Side-chain swaps in a minibinder against an archaeal exosome protein

The target is an exosome protein from a Thorarchaeota archaeon, or possibly one domain of it.

Target sequence: MPKGAAMPFIERVAARAYSRATEIVDRVRAAILNLFPEDLRDHVRTNTVRTEGYGQIPIVIVNAVISGKRIAQRTFHHLIGQMSQADRDWLSVSLDRRLDERCMLFLRVDKQEAYIGNIRLAKGPDVISVRVHIREYPRCDQEKVMRFLRETVRSVRQE

Starting binder sequence: NEEEEEEEEEEKEMKELLKVLKQFFKLVDKYAALLDKKKKKKLNKIADKYRDGFILAGYSSKKISKKAIEQFKKIGDKLLNQ

A model of the two together, with the target as the first chain:
Amino acid sequence: MPKGAAMPFIERVAARAYSRATEIVDRVRAAILNLFPEDLRDHVRTNTVRTEGYGQIPIVIVNAVISGKRIAQRTFHHLIGQMSQADRDWLSVSLDRRLDERCMLFLRVDKQEAYIGNIRLAKGPDVISVRVHIREYPRCDQEKVMRFLRETVRSVRQE
Amino acid sequence: NEEEEEEEEEEKEMKELLKVLKQFFKLVDKYAALLDKKKKKKLNKIADKYRDGFILAGYSSKKISKKAIEQFKKIGDKLLNQ
């Protein structure tokens, strides 16, 4: 039965950013958390990873993840709903370049705007990278996931 | 349970990323040791783009990272031969 086929769903939303040497890690974490619905922030897990780069330059990565079908879907809808119409239009026409072969959707959010509570698609390199994990059984079907994403972006009301 | 499975998947993904980064950073340092100051600067600018791809654009899966590292090796070899 075609109705019994599994529909794609959003399983997890992860956000990641560098904490540069001139930045305070707790402030980067706060900027990342601004991307998540306020009432869901208790469900967000954060961590900070420090690794040695090349040329003896350390790399500090701040991560935040929310998991769970219902709350991950609400988080994605929040991201879309907080975007300007111009950013939503840009996202809609660029989805094919943002979805990878594993059915992960990548969004680049302006880190400086996030500091002040805005969700804006990035125009420069100082970004929070948002990874939206879309589950599709039995395997990633990019055509089906693309249709799902286009419908979702179109249907979410602007906030 | 589902919460434990999701946390294990997240840990696996982070471990995979860190493994790719360690491999890549060793490769960058290997080429840098063989290049003069000007070519080292050019290598590092290119390496920054690959690093950002792994960390920020999700190029850390085995298939994608293997291809990216192979492409970087070609760039490093070309710089050595100039």
């Amino acid at each position: 039965m075609p109705k019994g086929a599994a529909m794609p769903f959003i399983e997890r939303v992860a956000a990641r950013a560098y904490s540069r040497a001139t930045e305070i890690v707790d402030r980067v974490r706060a900027a990342i958390l601004n991307l998540f619905p306020e009432d869901l922030r208790d469900h967000v897990r954060t961590n900070t990873v420090r690794t040695e780069g090349y040329g003896q330059i350390p790399i500090v990565i701040v991560n935040a993840v929310i998991s769970g079908k219902r709350i991950a879907q609400r988080t994605f809808h929040h991201l879309i709903g907080q975007m300007s119409q111009a950013d939503r239009d840009w996202l809609s026409v660029s989805l094919d370049r943002r979805l990878d072969e594993r059915c992960m959707l990548f969004l680049r959010v302006d880190k400086q705007e996030a500091y002040i509570g805005n969700i804006r698609l990035a125009k420069g390199p100082d970004v929070i990278s948002v990874r939206v994990h879309i589950r599709e059984y039995p395997r990633c079907d990019q055509e089906k996931v693309m249709r799902f994403l286009r419908e979702t972006v179109r249907s979410v009301r602007q906030e | 349970n589902e919460e434990e499975e999701e946390e294990e998947e997240e840990e696996k993904e982070m471990k995979e990323l860190l493994k790719v980064l360690k491999q890549f950073f060793k490769l960058v340092d290997k080429y840098a040791a063989l290049l003069d100051k000007k070519k080292k600067k050019k290598l590092n600018k290119i390496a920054d783009k690959y690093r950002d791809g792994f960390i920020l654009a999700g190029y850390s899966s085995k298939k994608i990272s293997k291809k990216a590292i192979e492409q970087f090796k070609k760039i490093g070899d070309k710089l050595l031969n100039q």

Every structure and binding outcome here is a computed prediction, not a measurement.

The first variant combines N44->H and K63->W. Binder N44, on helix 2, rests against target Y54, while K63, on helix 3, has no stable partner on the target. With both swaps, the predicted complex is tighter. H44 keeps the contact and adds a backbone hydrogen bond to Y54, and W63 stays off the interface. Neither swap can be credited alone, and both pass into the incumbent, the best design so far.

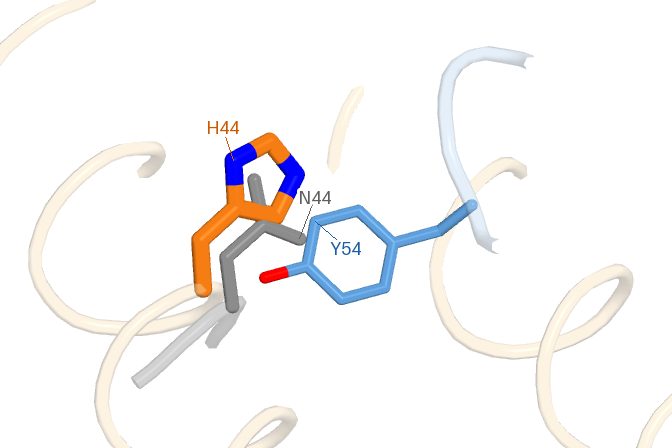
N44->H beside target Y54, with the old side chain in gray, the new one in orange and the target in blue. These views use one predicted model apiece and draw its polar contacts as dashes; the description keeps to bonds found in a majority of the models.

On helix 1 come F25->A and D29->H. F25 lies across target E52, G53, Y54 and I59, and D29 touches Y54 and hydrogen-bonds to the backbone of target G55. This variant is predicted to underperform the incumbent badly. A25 reaches only G53, and H29 keeps Y54 but loses the hydrogen bond. Lost ring burial and the missing polar anchor could both contribute.

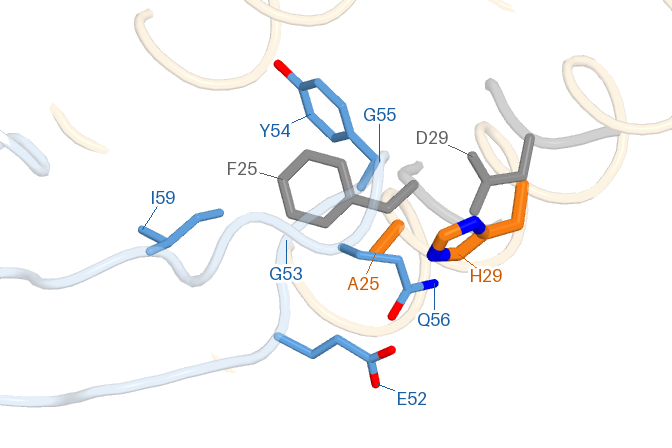
F25->A and D29->H against target G53, Y54, G55 and I59.

Next are L17->Y and I55->E. L17 grazes target R16, while I55 sits against target Y18 and I61 and makes a backbone hydrogen bond to R16. This binder should bind far less avidly than the incumbent. Y17 picks up I61 and a hydrogen bond to Y18, but E55 leaves both residues for target R16 and S129. A carboxylate probably suits that hydrophobic spot poorly, though the tyrosine may share the blame.

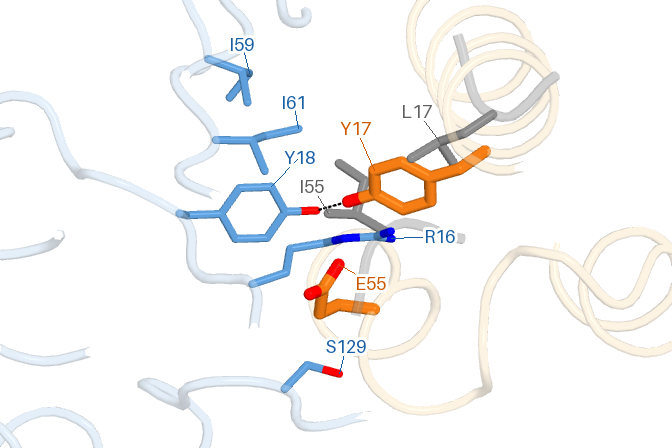
L17->Y and I55->E near target R16, Y18, I61 and S129.

F25->E is paired with L56->I. F25 covers the target's Y54 and I59 patch; L56 contacts target R16, Y18 and S129, with a backbone hydrogen bond to the serine. Modelled engagement wanes sharply, and the binder shifts position. E25 touches I59 and hydrogen-bonds to Y18, while I56 meets only target R108. Two hydrophobic anchors appear to be disturbed at once.

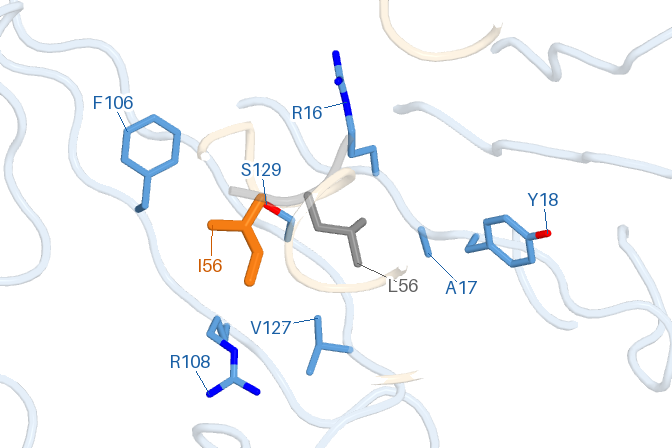
L56->I among target R16, Y18, R108 and S129.

L56->N alone changes the same leucine, with its contacts to target R16, Y18 and S129. The computed complex is much weaker. N56 touches only target V127, the bond to S129 is gone, and binder D52 lets go of Y18. Asparagine is close to leucine in size, which suggests that this site needs nonpolar surface.

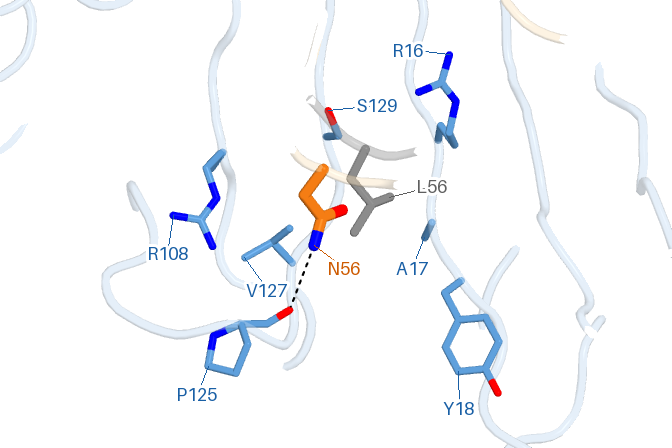
L56->N with target R16, Y18, V127 and S129.

D52->S shortens a helix 2 residue that both leans on target Y18 and hydrogen-bonds to it. In the prediction, this variant falls far short of the incumbent. S52 keeps the hydrogen bond but not the packing, and binder R51 loses its own bond to Y18. Aspartate may support a small network around the tyrosine that serine cannot sustain.

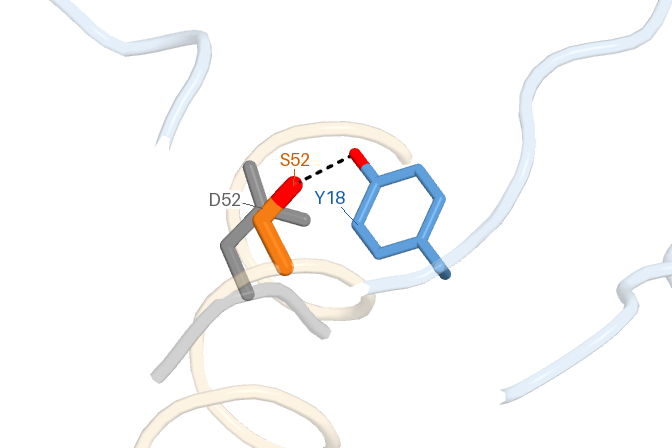
D52->S beside target Y18.

L56->A and A57->M alter neighbors: the leucine against target R16, Y18 and S129, and a loop alanine that brushes target F106. The binder is expected to hold on far less avidly. A56 retains just the backbone bond to S129, M57 only skims F106 and S129, and binder D52 again loses Y18. Methionine apparently does not make up for the leucine's missing bulk.

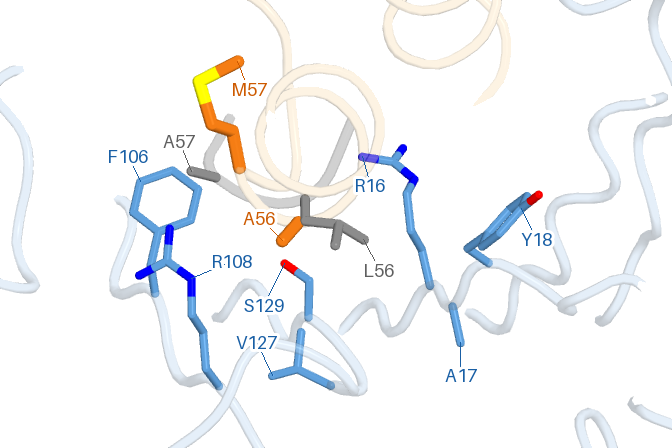
L56->A and A57->M near target R16, Y18, F106 and S129.

F25->Q and A57->L replace the ring over target G53, Y54 and I59 and the alanine next to target F106. Predicted engagement drops steeply. The binder cannot be placed reliably on the target, so there are no new contacts to interpret. Losing the phenylalanine is a plausible cause, but L57 cannot be ruled out.

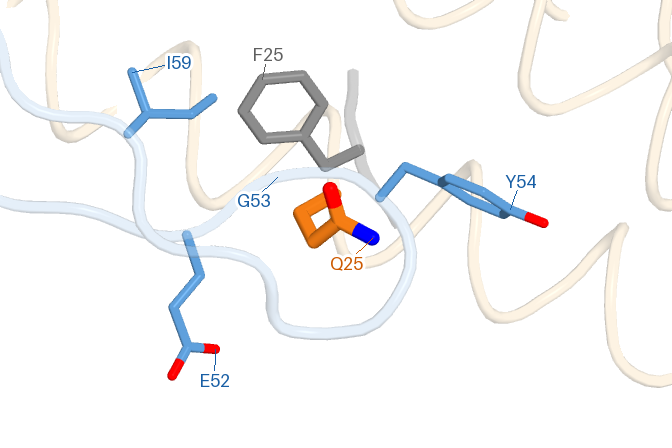
F25->Q with target E52, G53, Y54 and I59.

A57->D puts an acid at that loop position, where alanine makes only glancing contact with target F106. With this swap, the modelled complex is tighter. D57 forms a salt bridge with target R108, a charge that alanine left unanswered, and this is the likely source of the gain. The variant becomes the incumbent, carrying H44, D57 and W63.

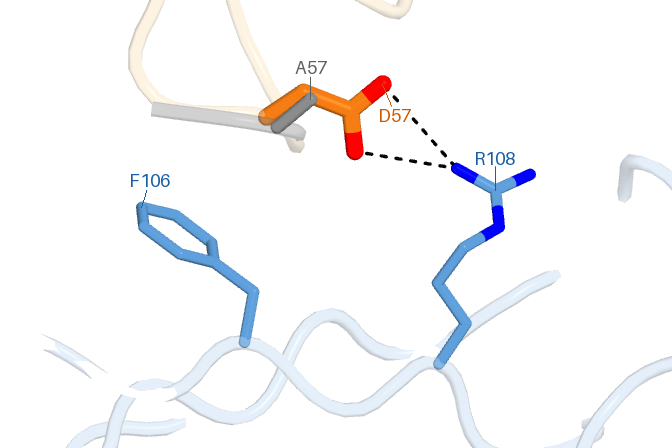
A57->D beside target F106 and R108.

E16->M and W63->S change residues on helices 1 and 3, neither in lasting contact with the target. The variant is predicted to underperform the incumbent. The new side chains make no lasting contact either. Elsewhere binder E6 loses a salt bridge to target R45 and binder H44 regains its bond to target Y54, but the contacts offer no clear explanation.

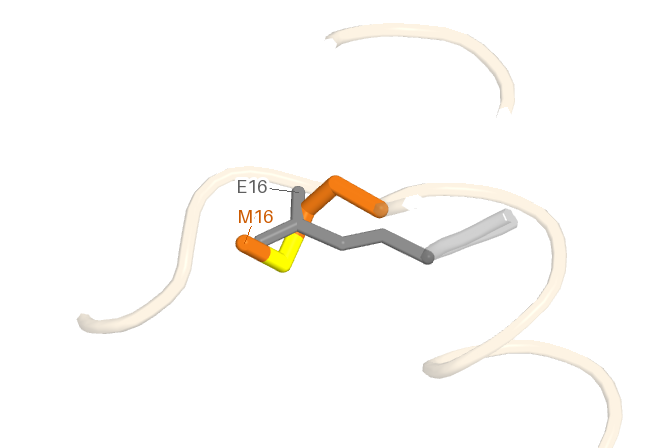
E16->M, with no target residue close enough to draw.

H44->L and R51->Q both fall on helix 2. H44 lies against target Y54; R51 touches and hydrogen-bonds to target Y18, close to the positive charge of target R20. This binder should bind more avidly, by prediction, than the incumbent. L44 still meets Y54, and Q51 keeps both interactions with Y18 without the charge. Relief of repulsion is a reasonable explanation, although the leucine may help too. Both swaps are carried forward.

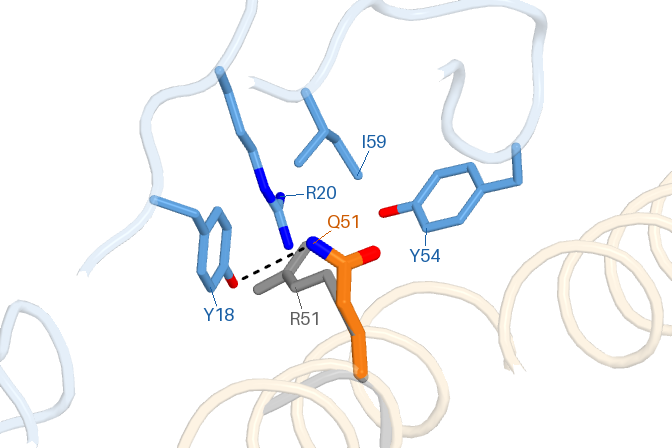
R51->Q among target Y18, R20, Y54 and I59.

L17->K comes with F25->L. L17 lightly brushes target R16 and I61, and F25 spans target E52, G53, Y54 and I59. Computed engagement falls off greatly. K17 brings a positive charge next to R16, while L25 holds G53 and Y54 but gives up E52 and I59. Repulsion and reduced coverage probably add together.

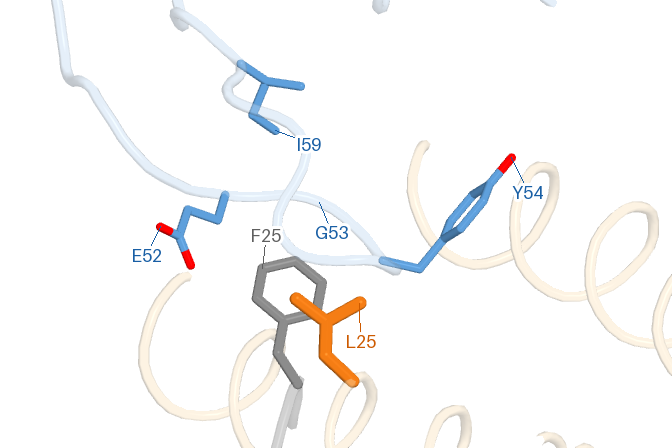
F25->L against target E52, G53, Y54 and I59.

F25->L is then combined with L18->V. L18 nestles against target V49 and T51, and F25 occupies its patch around target Y54. The predicted complex is weaker. V18 hardly reaches its partners, and L25 again covers only target G53 and Y54. Both smaller side chains seem to cost packing, and the milder loss suggests that K17 added to the previous variant's penalty.

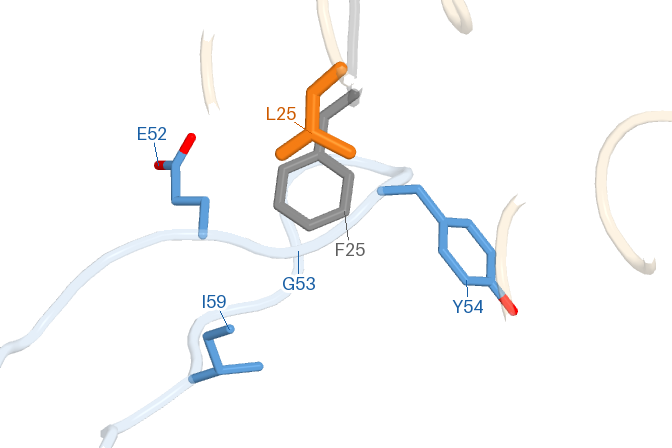
F25->L in this variant, with target E52, G53, Y54 and I59.

V28->L enlarges a helix 1 residue flanking target Y54. The variant roughly matches the incumbent in predicted binding and is not kept. L28 still touches Y54, and binder A32 and K40 gain contacts with it, but binder D29 and D48 lose hydrogen bonds to target G55 and Y54, respectively. The gains and losses may simply cancel.

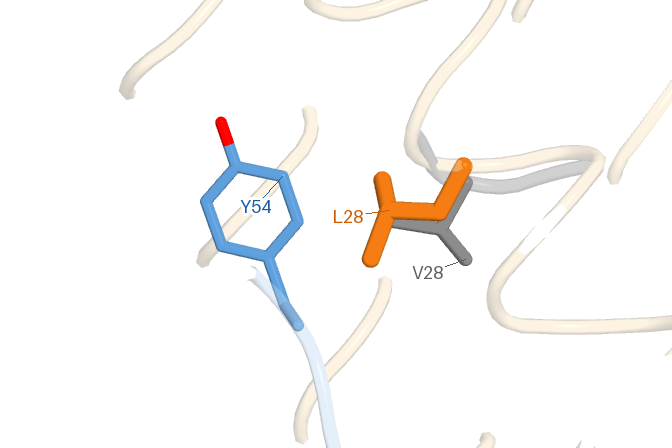
V28->L beside target Y54.

E7->D and I55->Q change a glutamate salt-bridged to target R45 and the isoleucine seated on target R16, Y18 and I61. Binding is expected to be far less avid. D7 preserves the bridge, whereas Q55 retains only Y18 and loses the backbone bond to R16. The swaps are not separated, but this fits the earlier hint that binder position 55 disfavors polar side chains.

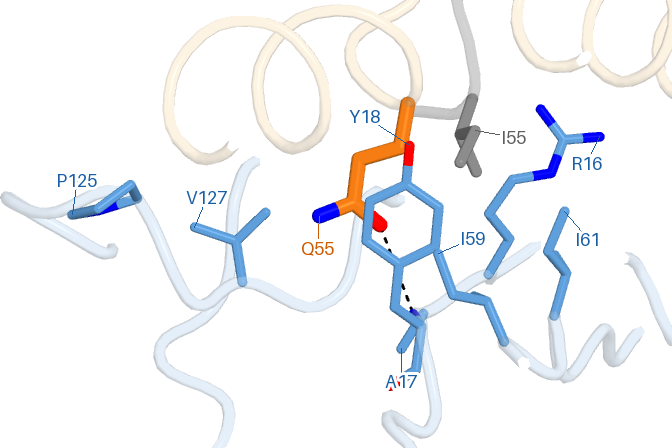
I55->Q among target R16, Y18, I59 and I61.

A68->R adds a long, charged side chain on helix 3, where alanine has no consistent contact with the target. Modelled engagement persists essentially unchanged. R68 finds no partner either, presumably because it lies outside the interface, and the incumbent stays.

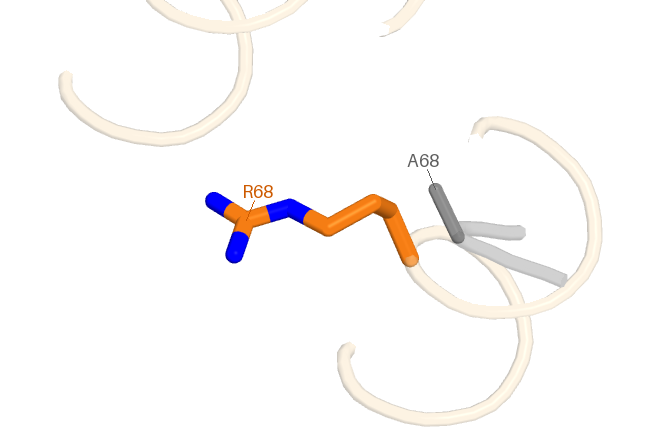
A68->R, with no target residue near enough to show.

The best design overall carries N44->L (by way of histidine), R51->Q, A57->D and K63->W, and is predicted to bind far better than the starting binder.

Final binder sequence: NEEEEEEEEEEKEMKELLKVLKQFFKLVDKYAALLDKKKKKKLLKIADKYQDGFILDGYSSKWISKKAIEQFKKIGDKLLNQ

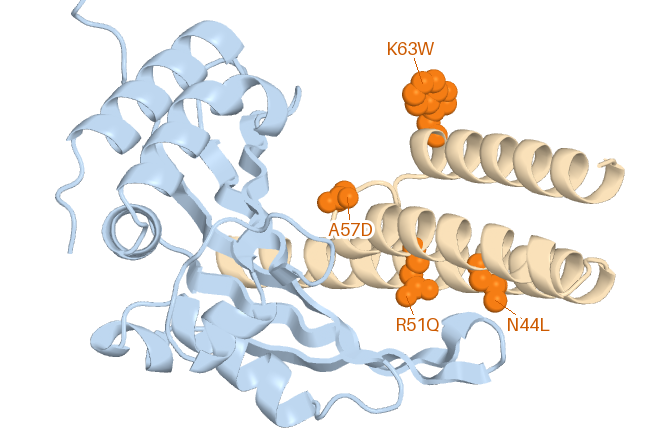
The final complex, with the target in pale blue, the binder in pale orange and side chains that differ from the start as orange spheres.

The predictions favor a binder that keeps three hydrophobic anchors: F25 over the target's Y54 and I59 patch, I55 on target R16, Y18 and I61, and L56 against target Y18 and S129. Every variant replacing one of them fares worse, though only L56 is tested alone. Binder M14 and L18 extend the nonpolar surface onto target V49, while binder V28 and L44 flank Y54, with leucine tolerated at 28. Target Y18 is best served by hydrogen bonds from aspartate at binder position 52 and, apparently, neutral glutamine at 51.

Around this core, the models favor acids facing the target's arginines: binder E6, E7, E10 and E13 toward target R12, R45 and R16, and binder D48 toward target R20. Aspartate at binder position 57 also helps, although its bridge to target R108 is not evident in the final model. The things to avoid are smaller or polar side chains at the anchors, trimming binder D52 to serine, and probably positive charge next to target R16 or R20.